# Antibody Fv variants against flagellar FliJ

The target is the flagellar protein FliJ from Pseudomonadota.

Target sequence: MFDWLRQLLLSAKARRELLEVLEHQAQAAKEQLNESLLLAHTATHPETKVTRLEFAKSKFAELQTIAAEHPRIRLTNEQEVDAAIKLLEEEFAQAGYYAMAEARRRQSVSAHVNLSQEAEKLLAINRERR

Starting Fv, numbered sequentially along each chain: VH: QVQLQESGPGLVKPSETLSLTCTVSGFSNQTRVIHWVRQAPGKGLEWLGVIHSLGYALYNTPFTSRLTISVDTSKNQFSLKLSSVTAADTAVYYCARDYYSNISHWGQGTLVTVSS VL: EIVLTQSPDFQSVTPKEKVTITCRASQSVSSGFHWYQQKPDQSPKLLIKHGSTLVSGIPSRFSGSGSGTDFTLTINSLEAEDAATYYCQQNSQTSYTFGQGTKLEIK

A model of the two together, with the target as the first chain:
């Protein structure tokens, strides 16, 4: 029995199984990327537009990471996708969507903090003294 | 000013493929998302699908098996193909630009009649 | 799929009167709700976006209101040129639907 041959066959099987997993992951990320780019354009709320664009960027980065080690998985239109993302970033910045999304986030955090502070004051009064 | 123009045969035989082109002129380099909408004579508006200039399309569910929307970015042209047509597919077909998340610029529409 | 049901289907109205058209969604809709006007033999025209925002160049007699599942288009003083079919439309994420239309005629 040749141990080197057995190791070679097991390595080939393991490599094939890894590629199958990566192909499924890449296909899911590609679908999510494409949908999120379309929805970043067509969505109506600035917060939704920013969220969709950031999700698309995350999926594009995921695909680029996979393709760095497995070049056959790389998108054939990678340069066009990169350009489309950069153009949307410029447009969203010029439209003030990032500022609008951040301002809404700060208002939500401030409201939660204020409610917590008032609840703690009320509980302290009711528990008693001091 | 952005203008959209639908073109294609006005008469299509049953069971054949309806094929239309939307040509975008004016600020065409900024037209990245196009909708297709149709209207049967005397009826309401029916959304068919939407495409991004990168080629990703979403279709209205009833049409997923028969409808193909595509783009040729070098010609700034968007295309629609609807296979296996029947008289029920007789309609005015519009292409329309999605601009700042609104379907705001519509072509004039082109009537397609399905008849033997 | 979100179904939009308009009411009424048809209305004959005297000029200068107030007109109200309603649209009910089968599920709650966020800000992706819009109103269109279509005059005979013309393409649809966007009137109101995001439920209540009047599009530039549209007369101030048009207004939109509502949220969730119930939306209303109001024409406060109808003009003869307002004779048209009106459509509501929603675009929640991956689905776009139109209401069946409301035809307004002038008496």
């Amino acid at each position: 029995m040749f141990d080197w041959l057995r190791q070679l066959l097991l390595s080939a099987k393991a490599r094939r199984e890894l590629l199958e997993v990566l192909e499924h992951q890449a296909q899911a990320a590609k679908e999510q990327l494409n949908e999120s780019l379309l929805l970043a354009h067509t969505a109506t709320h600035p917060e939704t537009k920013v969220t969709r664009l950031e999700f698309a960027k995350s999926k594009f980065a995921e695909l680029q990471t996979i393709a760095a080690e497995h070049p056959r998985i790389r998108l054939t239109n990678e340069q066009e996708v990169d350009a489309a993302i950069k153009l949307l970033e410029e447009e969203f910045a010029q439209a003030g969507y990032y500022a609008m999304a951040e301002a809404r986030r700060r208002q939500s955090v401030s409201a939660h903090v204020n409610l917590s502070q008032e609840a703690e004051k009320l509980l302290a009064i009711n528990r008693e003294r001091r | 000013q952005v203008q959209l123009q639908e073109s294609g045969p006005g008469l299509v035989k049953p069971s054949e493929t309806l094929s239309l082109t939307c040509t975008v002129s004016g600020f065409s380099n900024q037209t990245r998302v196009i909708h297709w909408v149709r209207q049967a004579p005397g009826k309401g508006l029916e959304w068919l699908g939407v495409i991004h200039s990168l080629g990703y399309a979403l279709y209205n569910t009833p049409f997923t098996s028969r409808l193909t929307i595509s783009v040729d970015t070098s010609k700034n042209q968007f295309s629609l193909k609807l296979s296996s047509v029947t008289a029920a597919d007789t309609a005015v077909y519009y292409c329309a630009r999605d601009y700042y998340s609104n379907i705001s610029h519509w072509g004039q529409g082109t009537l397609v009649t399905v008849s033997s | 799929e979100i179904v939009l049901t308009q009411s009424p289907d048809f209305q004959s109205v005297t000029p200068k009167e107030k007109v109200t058209i309603t649209c009910r969604a089968s599920q709650s809709v966020s800000s992706g709700f819009h109103w269109y006007q279509q005059k005979p033999d013309q393409s649809p025209k966007l009137l109101i976006k995001h439920g209540s925002t009047l599009v530039s160049g549209i007369p101030s007699r048009f207004s939109g209101s509502g949220s969730g599942t119930d939306f209303t288009l109001t024409i406060n003083s109808l003009e003869a040129e307002d004779a048209a079919t009106y459509y509501c439309q929603q675009n929640s994420q991956t689905s776009y639907t139109f209401g069946q239309g409301t035809k307004l005629e002038i008496k």

Every structure and binding outcome here comes from prediction, and none has been measured.

## CDR-H2 and CDR-L3 around target L38 and T42

VH L58W ranks far lower than the starting design, which remains the parent (the best design so far, on which each variant is built). VH L58 rests against L38, an exposed leucine on a target helix. With tryptophan there, the complex cannot be modelled reliably, possibly because the indole is too large for the space beside that helix.

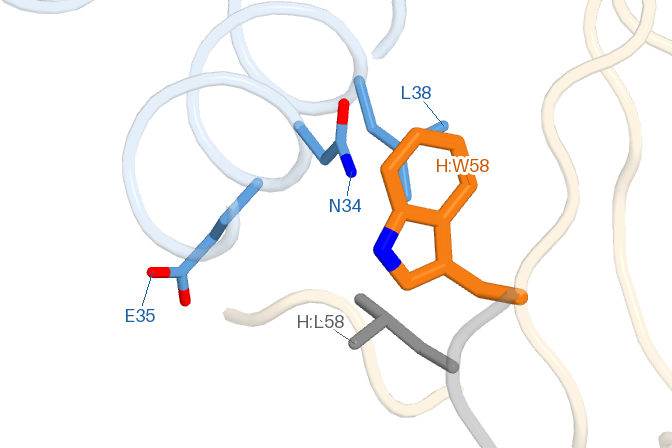
VH L58W near target N34, E35 and L38, with the old side chain in gray, the new one in orange and target residues in blue. Throughout, dashed lines are the polar contacts of just the one model drawn; the text counts only contacts that most of the models share.

The VL Y96L variant is expected to be a weaker binder than the parent. The tyrosine only grazes target T42, yet replacing it leaves the placement of the Fv uncertain. So light a contact hardly explains the loss. The ring may instead support the neighboring loops where VH and VL meet.

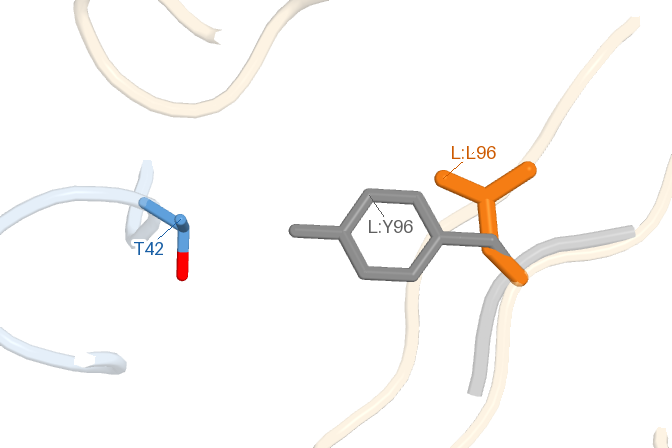
VL Y96L beside target T42, with the variant laid onto the parent's pose.

With VH H52V, the design ranks far lower. VH H52 also lies against target L38, and the valine variant has no dependable binding geometry. Valine is more hydrophobic, but it is short and branched, so it probably cannot replace the reach and flat face of the imidazole ring.

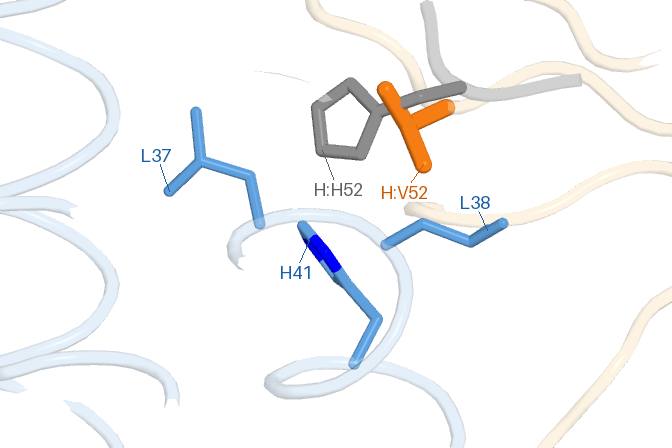
VH H52V with target L37, L38 and H41.

VH L58I is expected to be a stronger binder and becomes the parent. Both side chains contact target L38, and they have the same size and similar hydrophobicity. Isoleucine branches closer to the backbone, which may improve the fit or steady the local strand, though the contacts do not distinguish the two.

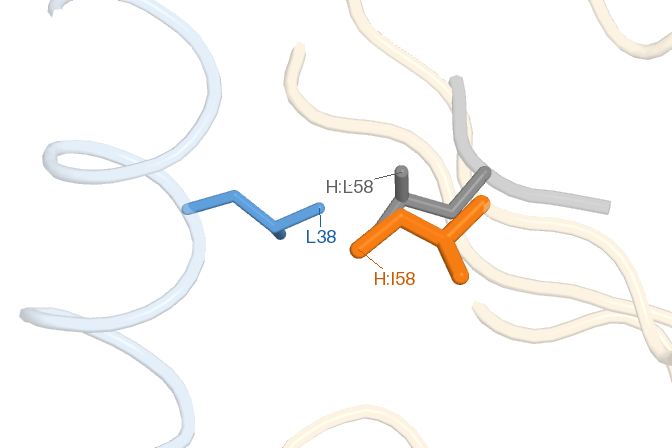
VH L58I next to target L38.

Adding VH V50L gives a variant that ranks far lower, so valine stays. VH V50 is another of the side chains gathered around target L38, and with leucine no convincing complex emerges. The mutation adds just one carbon, which suggests that this part of the pocket has little room to spare.

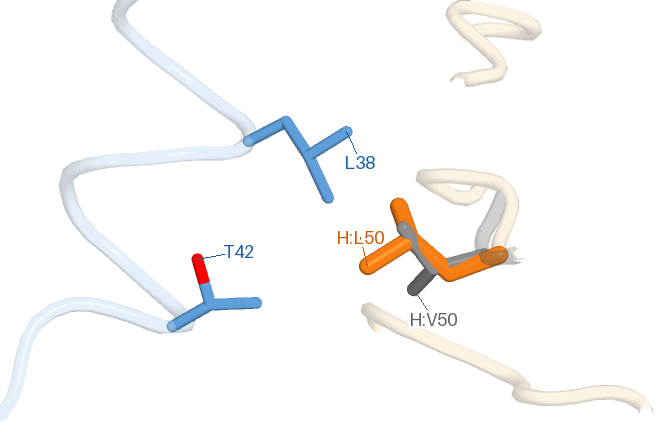
VH V50L near target L38 and T42, with the variant superimposed on the parent's pose.

## The loops facing target H41, T42 and E91

VH Y100F together with VL N91R ranks lower, and neither is kept. VH Y100 brushes target H41, E91 and Y97, whereas phenylalanine settles against E91. VL N91 skims target T42 and T44, whereas arginine presses on both and hydrogen bonds to the T42 backbone. Elsewhere, VH H52 reaches target L37 and VH T73 gains a hydrogen bond to target E80.

These added contacts do not explain the drop. Partly burying a charge, on the arginine or on target E91, could cost more than they return, but neither mutation is tested alone.

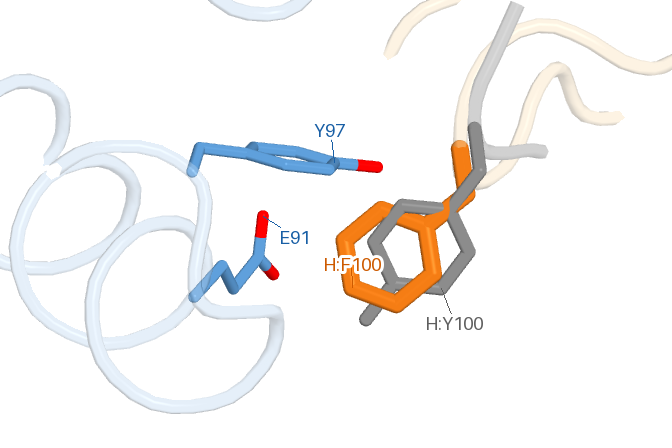
VH Y100F with target E91 and Y97.

The combination of VH V33I and VH D98N ranks about level with the parent, which is retained. Isoleucine keeps the valine's contacts with target L38 and H41. VH D98 lies against target H41 and makes a backbone hydrogen bond to it, while asparagine has only glancing contact with H41 and T42. Either both conservative mutations are tolerated, or their effects cancel.

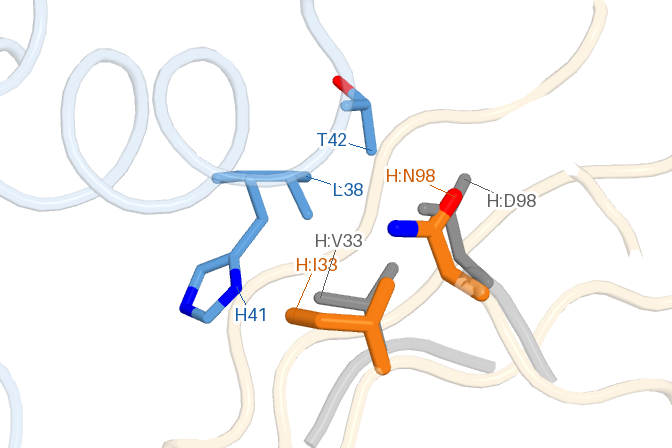
VH V33I and VH D98N alongside target L38, H41 and T42.

Pairing VH T31V with VH Y100Q yields a variant expected to be a stronger binder, and both mutations carry forward. VH position 31 has no consistent target contact before or after. Glutamine gives up the tyrosine's faint contacts with target H41, E91 and Y97, while VH H52 picks up target L37. Removing a bulky, poorly engaged ring may let the loops seat better, but valine could also be shaping CDR-H1, so the credit belongs to the pair.

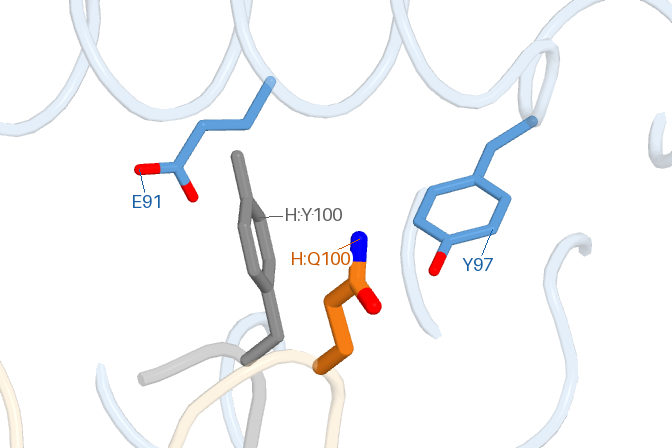
VH Y100Q shown with target E91 and Y97.

## The rim, from CDR-L1 to CDR-H2

VH I58V plus VL S31Y leaves the ranking essentially unchanged, and the parent stays. Valine still meets target L38, as isoleucine does. VL S31 hydrogen bonds to target T44, and tyrosine trades that bond for packing against the target's loop residues T44 and H45. This could be an even exchange, although one mutation might be masking the other.

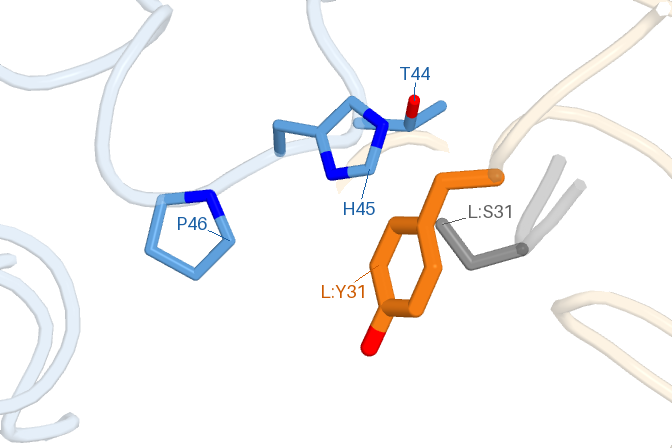
VL S31Y beside target T44, H45 and P46.

VH L54Y is expected to be a much weaker binder. In the parent, the leucine sits against target E80 and V81, on a different helix from L38. The tyrosine variant cannot be placed on the target with confidence. A long, rigid ring probably fits poorly where the smaller aliphatic side chain tucks in.

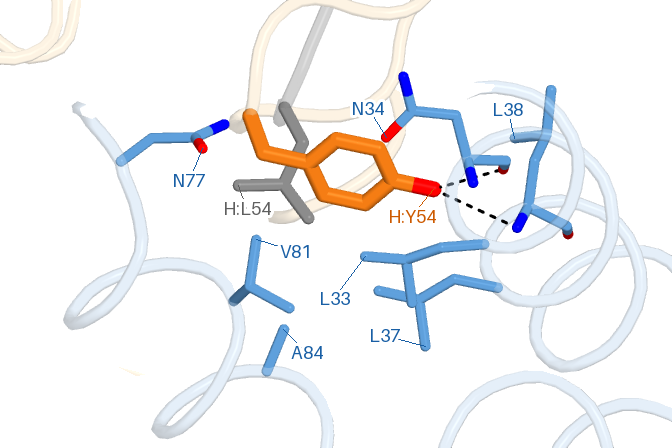
VH L54Y among target residues including N34, L37, V81 and A84.

## CDR-H3, CDR-L3 and CDR-H1 near target H41

A variant carrying VH Q100Y and VL Y96L ranks lower. Unlike the glutamine, the restored VH tyrosine contacts target E91, while the VL leucine loses the light touch on target T42. VL N91 gains a hydrogen bond to the target T42 backbone and VL T94 meets target L39, but VH H52 lets go of target L37. The result agrees with the earlier loss from VL Y96L alone, so it cannot show whether VH Q100Y also hurts.

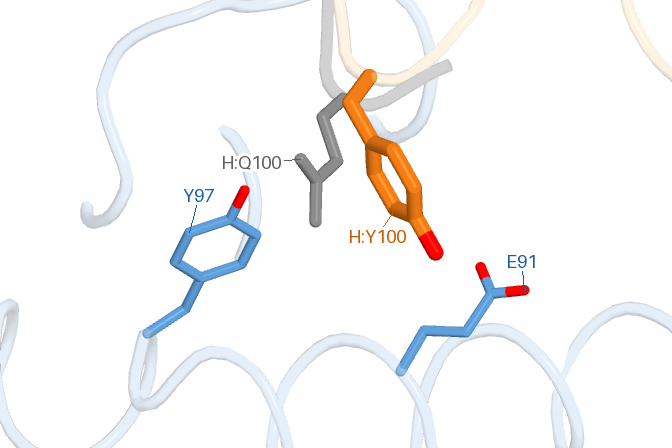
VH Q100Y near target E91 and Y97.

VH V33Q ranks far below the parent. The valine touches both target L38 and H41, and with glutamine the predicted complex becomes unreliable. Isoleucine preserves those contacts in the earlier paired variant, so the position seems to need a compact nonpolar side chain. A longer, polar amide would likely be buried without suitable hydrogen bond partners.

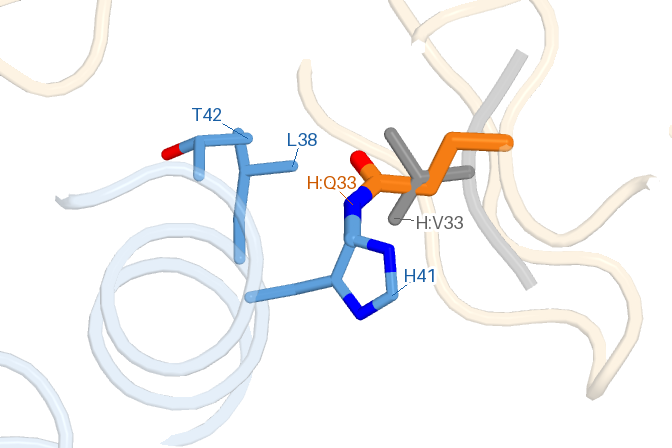
VH V33Q with target L38, H41 and T42.

For VH R32L, predicted binding is about the same, and arginine is retained. VH R32 forms a salt bridge with target E91 in the starting design, but in this parent it lies along target A84 and L87. Leucine makes no lasting contact, while neighboring VH V31 now meets A84, which may make up some of the difference.

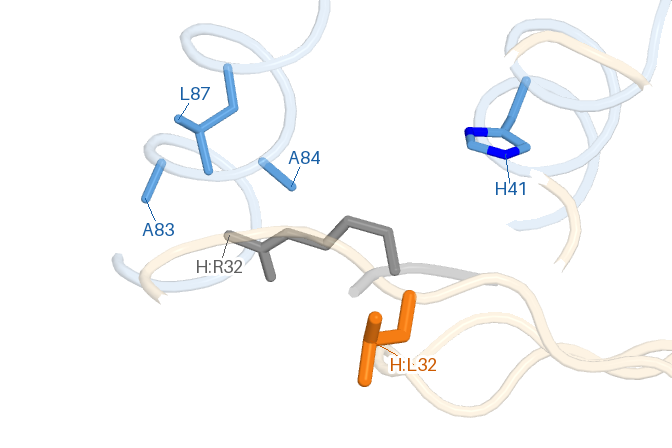
VH R32L near target H41, A83, A84 and L87.

## Within CDR-H3 and CDR-H1

VH I103F is expected to be a much stronger binder and becomes the parent. Neither isoleucine nor phenylalanine has a persistent contact with the target, so direct contacts do not account for the gain. One possibility is that the ring packs better within the Fv and holds CDR-H3 in a shape suited to binding. That could matter because nearby VH S101 hydrogen bonds to the target.

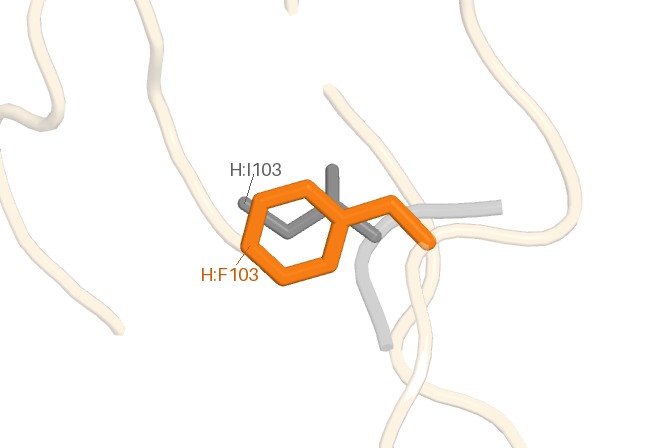
VH I103F, with no target residue close enough to be drawn.

On this parent, VH D98S ranks far lower. The aspartate is only in marginal contact with target H41 and T42, and serine has no stable contact at all. Two hydrogen bonds to the target backbone also disappear, from VH S101 to H41 and from VL S31 to T44. VH D98 may therefore organize the surrounding loops. Since the earlier pair containing VH D98N holds its rank, side chain size and hydrogen bonding may matter more here than charge.

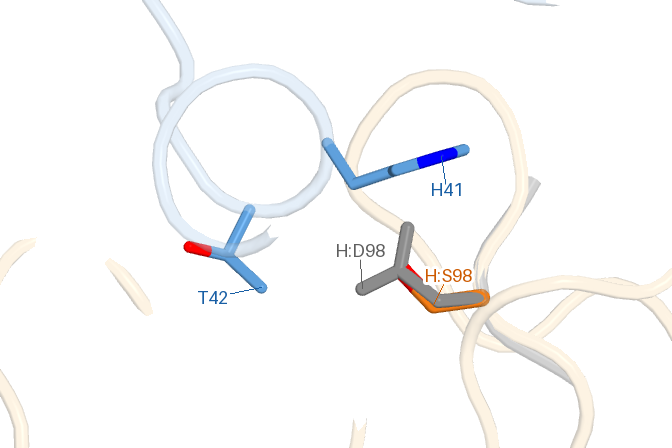
VH D98S beside target H41 and T42.

The VH R32Y variant is expected to be a weaker binder and is not kept. Arginine here runs along target H41, A84 and L87, whereas tyrosine finds no steady partner. VH V31 again meets target A84, but VH Y56 loses its hydrogen bond to target E35. Leucine also gives up the arginine's contacts, with no evident penalty on an earlier parent, so the aromatic bulk may be shifting how the Fv sits.

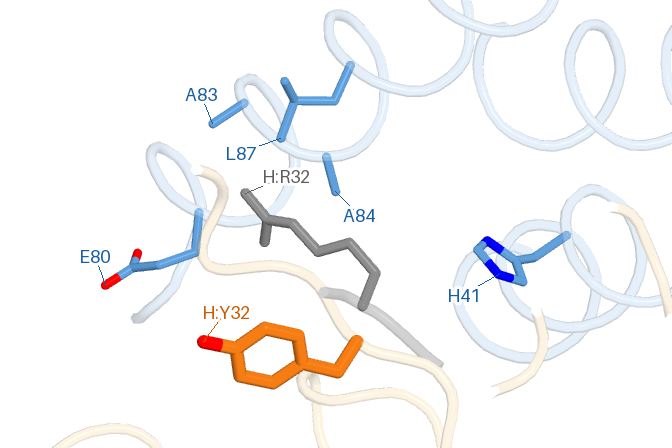
VH R32Y with target H41, E80, A83, A84 and L87.

## The whole interface

The best design carries VH T31V, L58I, Y100Q and I103F, with VL unchanged. It ranks far higher than the start, and its interface is predicted with confidence.

Final sequences: VH: QVQLQESGPGLVKPSETLSLTCTVSGFSNQVRVIHWVRQAPGKGLEWLGVIHSLGYAIYNTPFTSRLTISVDTSKNQFSLKLSSVTAADTAVYYCARDYQSNFSHWGQGTLVTVSS VL: EIVLTQSPDFQSVTPKEKVTITCRASQSVSSGFHWYQQKPDQSPKLLIKHGSTLVSGIPSRFSGSGSGTDFTLTINSLEAEDAATYYCQQNSQTSYTFGQGTKLEIK

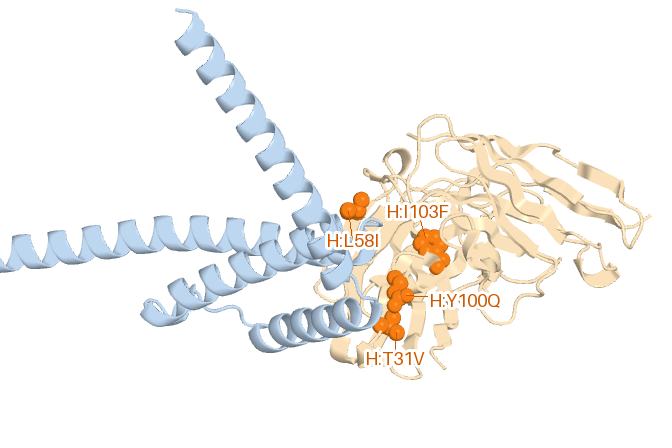
The final complex, with the target in pale blue, the Fv in pale orange and side chains that differ from the start as orange spheres.

The predictions favor a snug pocket around target L38, built from VH V33, V50, H52, Y56 and I58. Compact, branched nonpolar residues suit VH 33, 50 and 58, and histidine is preferred over valine at VH 52. On the neighboring target helix, VH L54 covers E80 and V81, VH Q30 meets L87, and VH R32 lies along A84 and L87, although leucine is tolerated there.

The polar side of the modelled interface relies on serines. VH S101 hydrogen bonds to target K49 and the backbone of H41 and A43, while VL S30 and S31 bond to target H45 and the T44 backbone, respectively. Behind them, the predictions favor residues with little or no target contact: phenylalanine at VH 103, aspartate over serine at VH 98 and tyrosine over leucine at VL 96. VH V31 and Q100 are favored as a pair.

They disfavor extra bulk at VH 50, large aromatics at VH 32, 54 and 58, and a polar amide at VH 33. Added contacts alone are a poor guide against this target, where the higher ranks appear to come from close fit and well-supported loops.